# An antibody interface on a putative Se/S carrier protein

The target is a putative Se/S carrier protein-like domain-containing protein from Pseudomonadota, and the sequence here may be just one domain of it. The binding site spans the end of a helix, the neighbouring strands and loops, and a stretch near the N-terminus.

Target sequence: MSDPTPAYLLFHTSNHAFRAEKLLGARQLAVKLVPVPRHLSSDCGVCLRLAPDARHAAAEALAGTGVELAGVHPPL

The binder is an antibody Fv, which starts as: VH: QVQLVQSGAEVKKPGASVKVSCKAFGYTFTSYDIHWVRQAPGQGLEWVGWIIPNDGATRYAQKFQGRVTMTRDTSISTAYMELSRLRSDDTAVYYCARENWKVNDYYLDYWGQGTMVTVSS VL: DIQMTQSPSSVSASVGDRVTIACQASQSVNSFLNWYQQRPGKAPQLLIYKASTLQSGVPSRFSGSGSGTDFTLTINSLQPEDFATYYCQQSQSSLYTFGGGTKLEIK

In silico complex, binder last:
């Protein structure tokens, strides 16, 4: 069985990452607050890890909430 | 046939350190997170922290910040938890557990057999 | 941290009974709530994840329900092998927490 590579949501502040964790959980999207991986860089040291196929739903769920993504990896 | 096999029981004096190992079998070690959970005699489960084996990133419960270090050696599919400055209330069974996240859910699906750590003067 | 409170702390019941165990979170965990069974002397085992999904191999007499802050584990037609301690655990936050446990004793 092949294991998928995870996706990441990057934020401008850690407070945005914390807020996104709660907002995405309310949309039934499983995310994990993790240190930003070494191959990525961000304005803060934490990000959200999620399944790659959840990227579009996550971006839609955060749209208009005041939480701004600094990046999505892999890109949308 | 997923299995987590932990190192044997340890007896330590207050002030010492202990390092417990957890060897993974039957799956790709770097694709799942490893959690450490402890249980004092007659008590409930207490989460200690997790490690992401791929990059070594960790997160610890606040209670253990500054005393616990979680590491891994991906070449032998083994995770480690080291607890320093031991005191008698660190006496517990320490479990490692694998975190499944692949179905858009997070849960601990396979557990090691536990390692008893006894701290006594 | 999200605190998880289980009730009752222990319960005695007879074979064949229906038993309900409650778990309450200090703030919403949505559906990210798992249940574990720990038989005496054994490591915990996953019973239910995402509030209501039975892990493979778990008998259908076990069920979970709830969302938000209030969750229930139900055992229908209690069997002797169900003598164990049951723990809820939230995974909404990456700082995981367990409930204090509910010890189920068979009369």
């Amino acid at each position: 069985m092949s294991d998928p590579t995870p996706a990441y949501l990057l934020f401008h502040t850690s407070n945005h990452a914390f807020r996104a964790e709660k907002l995405l959980g309310a949309r039934q999207l499983a995310v994990k607050l993790v240190p930003v991986p070494r191959h990525l860089s961000s304005d803060c040291g934490v990000c959200l890890r999620l399944a790659p196929d959840a990227r579009h739903a996550a971006a839609e769920a955060l749209a208009g909430t005041g939480v701004e993504l600094a990046g999505v990896h892999p890109p949308l | 046939q997923v299995q987590l096999v932990q190192s044997g029981a340890e007896v330590k004096k207050p002030g010492a350190s202990v390092k417990v190992s957890c060897k993974a079998f039957g799956y790709t070690f770097t694709s799942y997170d490893i959690h450490w959970v402890r249980q004092a005699p007659g008590q409930g489960l207490e989460w200690v922290g997790w490690i992401i084996p791929n990059d070594g990133a960790t997160r610890y419960a606040q209670k253990f910040q500054g005393r616990v270090t979680m590491t891994r050696d991906t070449s032998i599919s083994t995770a480690y938890m080291e607890l320093s400055r031991l005191r008698s209330d660190d006496t517990a069974v320490y479990y490692c557990a694998r975190e499944n996240w692949k179905v858009n859910d997070y849960y601990l699906d396979y557990w090691g057999q536990g390692t008893m750590v006894t701290v006594s003067s | 941290d999200i605190q998880m409170t289980q009730s009752p702390s222990s319960v005695s019941a007879s074979v064949g009974d229906r038993v309900t165990i409650a778990c309450q979170a200090s703030q919403s965990v949505n559906s990210f709530l798992n249940w574990y069974q720990q038989r005496p002397g054994k490591a915990p085992q996953l019973l239910i994840y995402k509030a209501s999904t039975l892990q493979s191999g778990v008998p259908s007499r076990f069920s979970g329900s709830g969302s938000g802050t209030d969750f229930t584990l139900t055992i229908n037609s209690l069997q002797p092998e169900d003598f164990a301690t049951y723990y809820c655990q939230q995974s909404q936050s990456s700082l995981y927490t367990f409930g204090g446990g509910t010890k189920l004793e068979i009369k």

All structures and binding outcomes here are computed, and none has been checked by experiment. Binder residues carry H: for the heavy chain or L: for the light chain, while target residues have no prefix. Numbering runs sequentially along each chain, without an antibody scheme. Each variant is built on the best design so far, the incumbent, and compared with it.

## CDR-L1 and CDR-H3

Q: Is L:F32R a gain or a loss for binding?

A: A large predicted loss. In the starting design, L:Phe32 of CDR-L1 lies against Gly25, Gln28, Leu29 and Ala30, where the target's helix runs into a loop. The variant cannot be placed reliably on the target. A flexible, charged side chain is probably a poor replacement for a flat ring here.

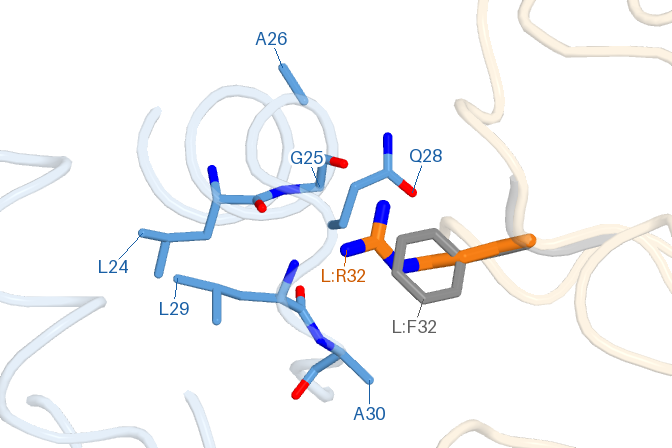
L:F32R overlaid on the incumbent's pose near Gly25, Gln28, Leu29 and Ala30, with the old side chain gray, the new one orange and target residues blue. Each close-up shows one of several predicted models, with close polar atoms joined by dashes; a bond that most other predictions lack is treated as absent in the text.

Q: True or false: H:W101E would favor binding.

A: False; it is predicted to disfavor binding strongly. H:Trp101 in CDR-H3 rests on Pro6, and with glutamate no dependable complex emerges. The likely cost is trading a broad nonpolar surface for a charge that prefers water.

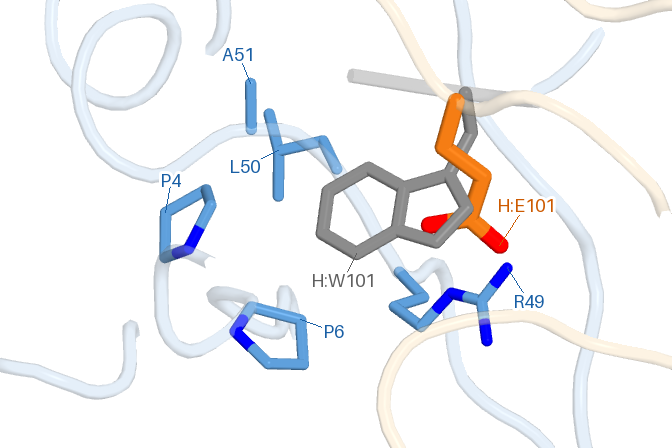
H:W101E overlaid on the incumbent's pose near Pro4, Pro6, Arg49 and Ala51.

Q: Is the H:W101M variant a poorer binder than the incumbent?

A: No, it is modelled as roughly equivalent. Methionine leans on Arg49 instead of Pro6, and H:Val103 picks up Ala51. Meanwhile H:Lys102 stops packing against Asp3 and Pro4, and the backbone of L:Ser94 loses its hydrogen bond to Glu21. These shifts appear to cancel, and tryptophan stays.

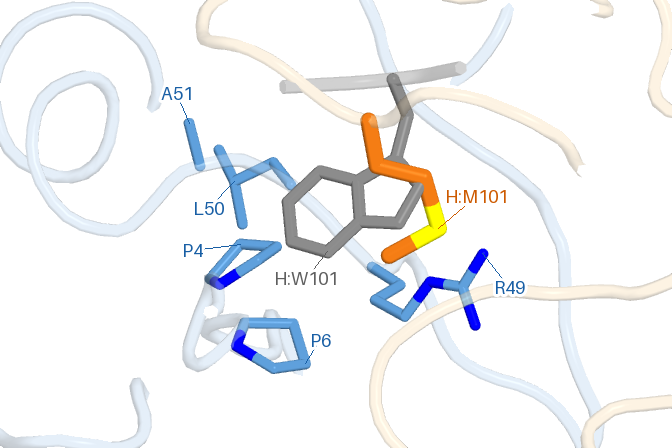
H:W101M with Pro4, Pro6, Arg49 and Ala51.

Q: Does the H:Y106W variant hold the target more tightly?

A: Seemingly not; its predicted grip stays similar. H:Tyr106 in CDR-H3 covers Ala30, Val31 and Lys32 and hydrogen-bonds to the backbone of Arg49. Tryptophan keeps Ala30 and Val31, gives up the rest and reaches Leu50. Either aromatic seems to serve, and tyrosine is retained.

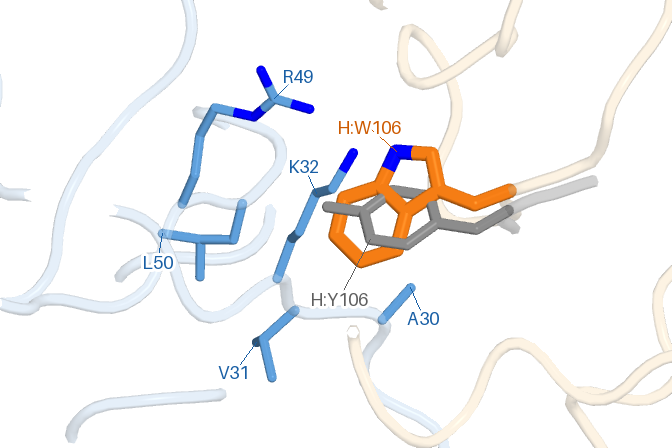
H:Y106W with Ala30, Val31, Lys32, Arg49 and Leu50.

## Along the strands and helix

Q: Suppose H:W50D, H:W101D and H:N104V go in together. Is that an upgrade?

A: No, a steep predicted downgrade. In the incumbent, H:Trp50 of CDR-H2 lies across Lys32, Val34 and Pro35, H:Trp101 meets Pro6, and H:Asn104 of CDR-H3 hydrogen-bonds to the backbone of Gln28 and Ala30. The variant has no trustworthy placement. Both rings are gone and valine's side chain cannot hydrogen-bond, but the blame cannot be apportioned.

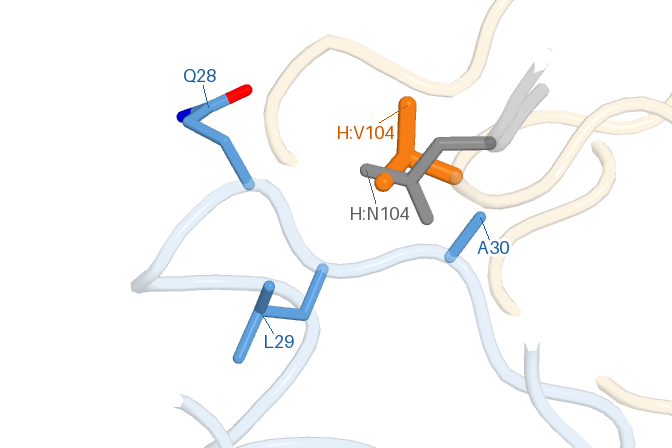
H:N104V overlaid on the incumbent's pose near Gln28, Leu29 and Ala30.

Q: Would you call L:F32I a gain or a loss?

A: A large loss, by prediction. Isoleucine keeps the position nonpolar, yet the model finds no convincing fit. Taken with the arginine result, this suggests that the surface from Gly25 to Ala30 needs the reach and flat shape of L:Phe32, beyond simple greasiness.

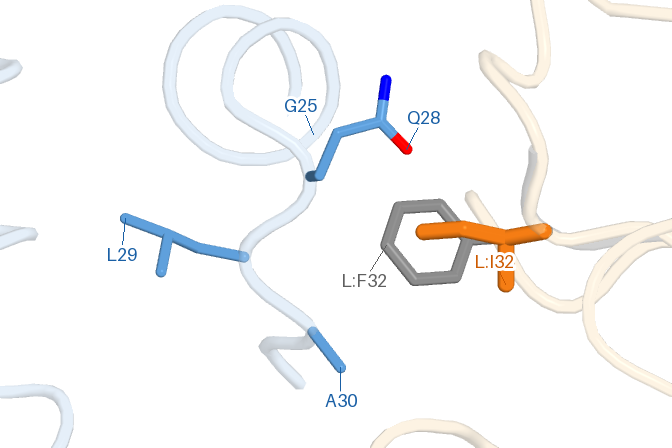
L:F32I overlaid on the incumbent's pose near Gly25, Gln28, Leu29 and Ala30.

Q: True or false: L:Q92T would favor binding.

A: False; computed binding is far worse. L:Gln92 in CDR-L3 hydrogen-bonds to the backbone of Glu21 in the helix. Threonine may be too short to bridge that gap, though the variant's placement is too uncertain to tell.

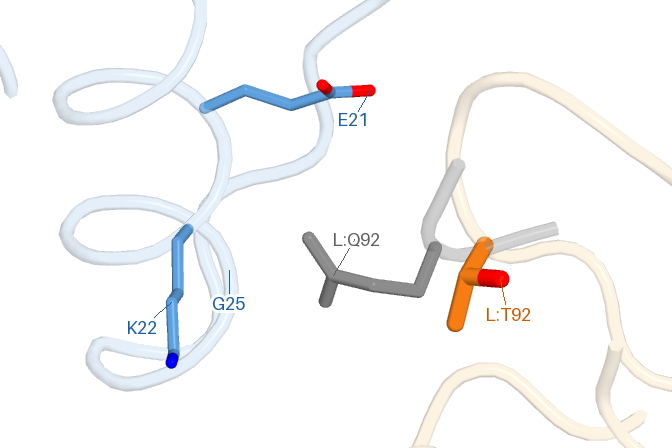
L:Q92T with Glu21, Lys22 and Gly25.

Q: Is the H:I52D variant a poorer binder than the incumbent?

A: No, it is predicted to be a better one. H:Ile52 in CDR-H2 sits against Val34, whereas aspartate forms a salt bridge with Arg49, which already pairs with H:Asp33. The added charge pairing plausibly outweighs the lost packing, including that of H:Trp50 on Pro35. This variant becomes the incumbent.

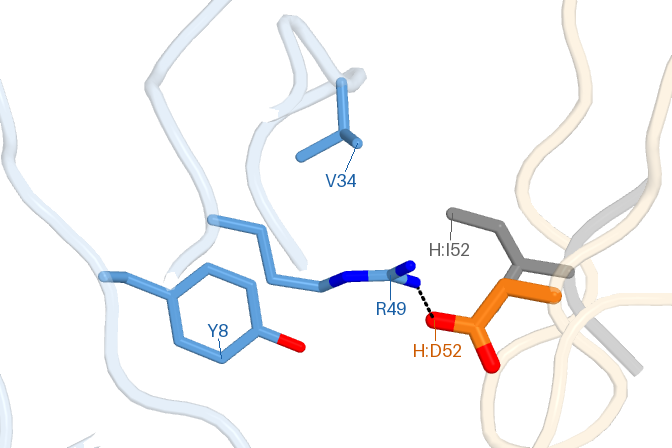
H:I52D with Tyr8, Val34 and Arg49.

## The target's N-terminal stretch and the loop around Ala30

Q: Does a variant with H:Y32L, H:W101P and L:F32Y hold on more tightly?

A: Seemingly not; its modelled grip loosens greatly. In the incumbent, H:Tyr32 of CDR-H1 packs and hydrogen-bonds with Asp3, H:Trp101 touches Pro4, Pro6 and Ala51, and L:Phe32 covers the helix end. No reliable arrangement is found for the variant. Proline might distort CDR-H3, but any of these substitutions could contribute.

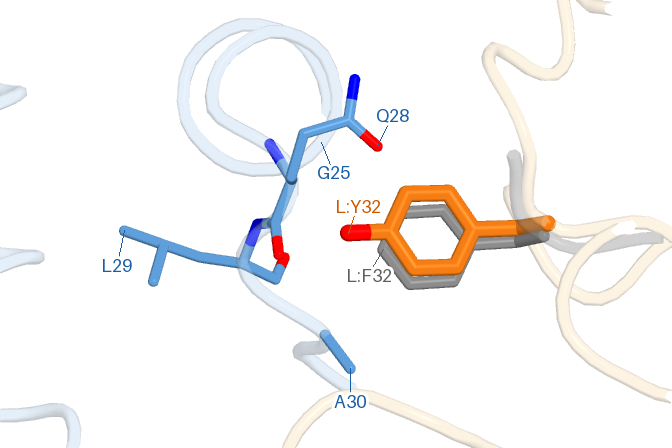
L:F32Y overlaid on the incumbent's pose near Gly25, Gln28, Leu29 and Ala30.

Q: Suppose H:D105A is swapped in. Would that be an upgrade?

A: Yes, a predicted upgrade, and it is carried forward. This CDR-H3 position only grazes Ala30 with either residue, so its own contacts explain little. Elsewhere H:Glu99 gains a salt bridge to Arg49, while H:Asn104 stops packing against Ala30. Removing the charge may let the loop settle differently.

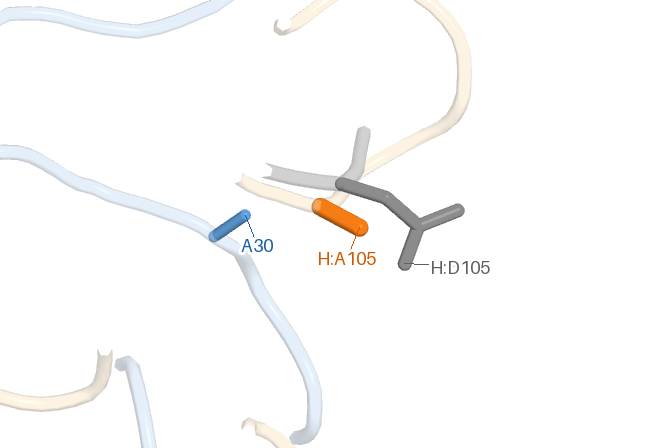
H:D105A beside Ala30.

Q: Taken together, are H:T28N, H:E99D and H:K102T a gain or a loss?

A: A computed gain, giving a new incumbent. In CDR-H1, H:Asn28 settles against Asp3, which threonine only brushed. In CDR-H3, H:Asp99 keeps the salt bridge to Lys32 but not to Arg49, and H:Thr102 gives up lysine's bridge to Asp3, just skimming Ala30 and Ala51.

Nearby, H:His35 gains a hydrogen bond to Lys32, and H:Val103 pairs backbone to backbone with Ala30. H:Arg59 and H:Asn104 lose their bonds to the backbone of Leu33 and Ala30, respectively. No single substitution can take the credit, but fewer salt bridges evidently need not mean a worse design.

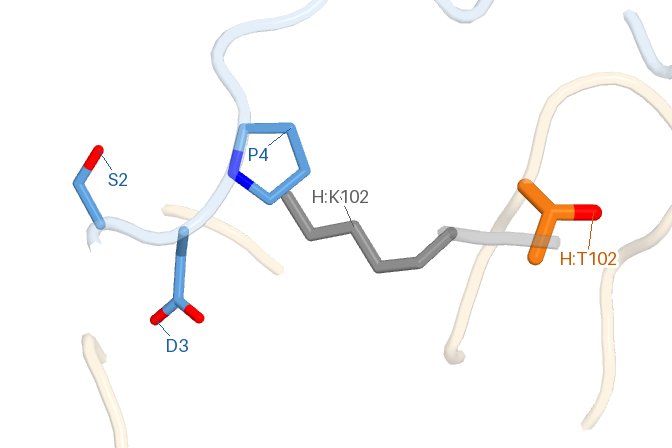
H:K102T with Ser2, Asp3 and Pro4.

Q: True or false: combining H:Y32N, L:N30T and L:Y96T would favor binding.

A: False; it is expected to disfavor binding heavily. H:Tyr32 and CDR-L3's L:Tyr96 lightly touch Pro4 and Lys32, respectively, and their replacements make no lasting contact. In CDR-L1, L:Thr30 keeps asparagine's hydrogen bond to the Gly25 backbone but loses the packing. H:His35 also loses its bond to Lys32 and H:Trp101 slips off Pro4, although H:Val103 gains Ala54. The tyrosines may brace their neighbours, but the effects cannot be separated.

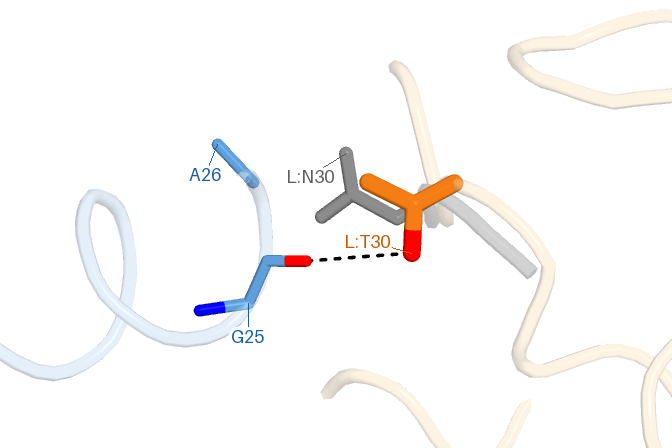
L:N30T with Gly25 and Ala26.

Q: Is the H:Y32K variant a poorer binder than the incumbent?

A: No, it is predicted to be about equal. Tyrosine's glancing contact with Pro4 disappears, and lysine finds no stable partner on the target. The ring seems dispensable in this design, though the incumbent keeps it.

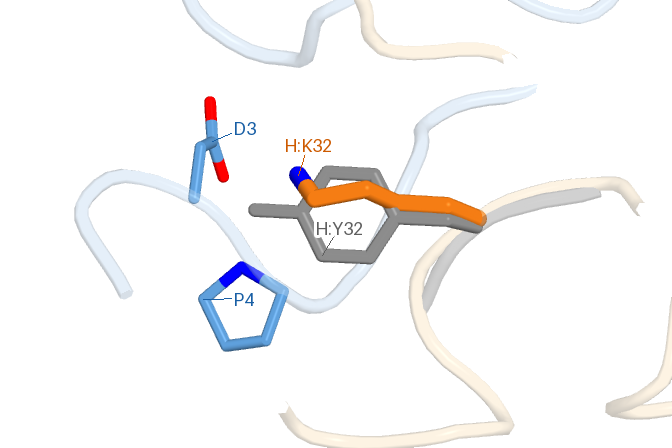
H:Y32K with Asp3 and Pro4.

## CDR-H3 against the target's prolines and Lys32

Q: Does the H:W101I variant hold the target more tightly?

A: Seemingly not; its predicted grip loosens. H:Trp101 now spans Pro4, Pro6, Ala51 and Pro52, while isoleucine reaches only Ala51. The bond from H:His35 to Lys32 also goes. Since the longer methionine is tolerated in the starting design, reach may matter here alongside nonpolar character.

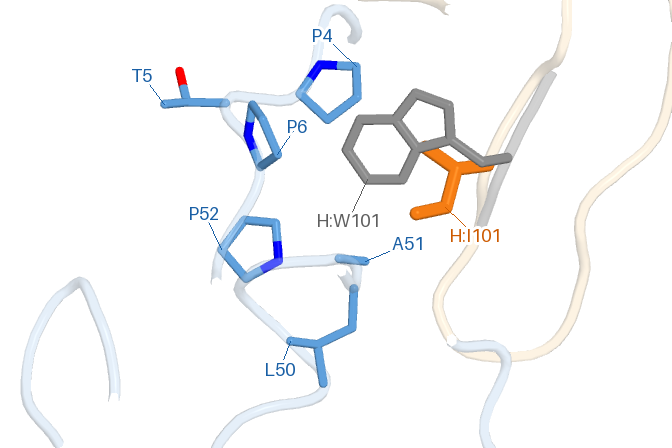
H:W101I with Pro4, Pro6, Ala51 and Pro52.

Q: Suppose H:D99H is swapped in. Is that an upgrade?

A: No, a major downgrade in modelled binding. Histidine rests against Lys32 without the salt bridge that aspartate makes. H:Asn104 and H:Tyr106 gain hydrogen bonds to the Ala30 backbone as H:Val103 loses its own. Both glutamate and aspartate pair with Lys32, so the missing negative charge is the likely cause.

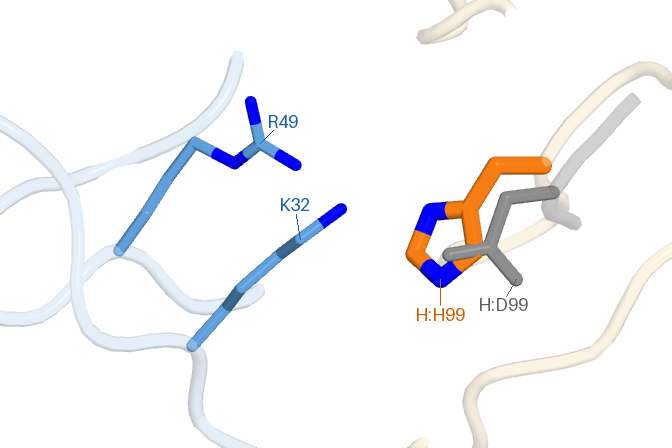
H:D99H with Lys32 and Arg49.

Q: Is the combination of H:S31G, H:W101D and H:A105S a gain or a loss?

A: A large predicted loss. In the incumbent, H:Ser31 of CDR-H1 only skims Asp3 and Pro4, and H:Ala105 hardly meets Ala30, whereas H:Trp101 covers the proline patch. The variant yields no credible complex. The earlier glutamate result makes H:Asp101 a suspect, although it is not tested alone.

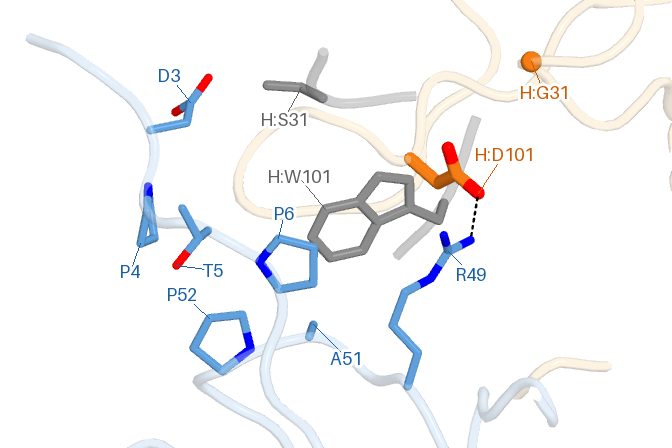
H:W101D and H:S31G overlaid on the incumbent's pose near Asp3, Pro4, Pro6, Ala51 and Pro52.

## What the target wants from a binder

The best design overall carries H:T28N, H:I52D, H:E99D, H:K102T and H:D105A. It is predicted to bind far better than the start, and its interface is modelled with confidence.

Final sequence: VH: QVQLVQSGAEVKKPGASVKVSCKAFGYNFTSYDIHWVRQAPGQGLEWVGWIDPNDGATRYAQKFQGRVTMTRDTSISTAYMELSRLRSDDTAVYYCARDNWTVNAYYLDYWGQGTMVTVSS VL: DIQMTQSPSSVSASVGDRVTIACQASQSVNSFLNWYQQRPGKAPQLLIYKASTLQSGVPSRFSGSGSGTDFTLTINSLQPEDFATYYCQQSQSSLYTFGGGTKLEIK

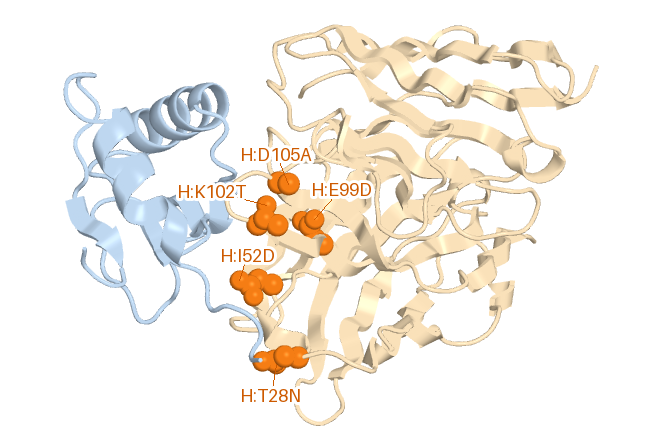
The whole final complex, with the target pale blue, the binder pale orange and side chains that differ from the start as orange spheres.

The predictions favor acidic side chains facing the target's Lys32 and Arg49: H:Asp33 pairs with both, H:Asp52 with the arginine and H:Asp99 with the lysine. Placement matters, since alanine does better than aspartate at H:105.

Around those charges, they favor broad packing surfaces: phenylalanine at L:32 for the helix end, a large nonpolar residue at H:101 near the prolines, and tyrosine or tryptophan at H:106. H:Trp50 on the strand and L:Asn30 on Gly25 also belong to the interface, though neither is varied alone.

The changes to avoid, by prediction, are arginine or isoleucine at L:32, an acid or a short branched side chain at H:101, threonine in place of L:Gln92, and loss of the negative charge at H:99.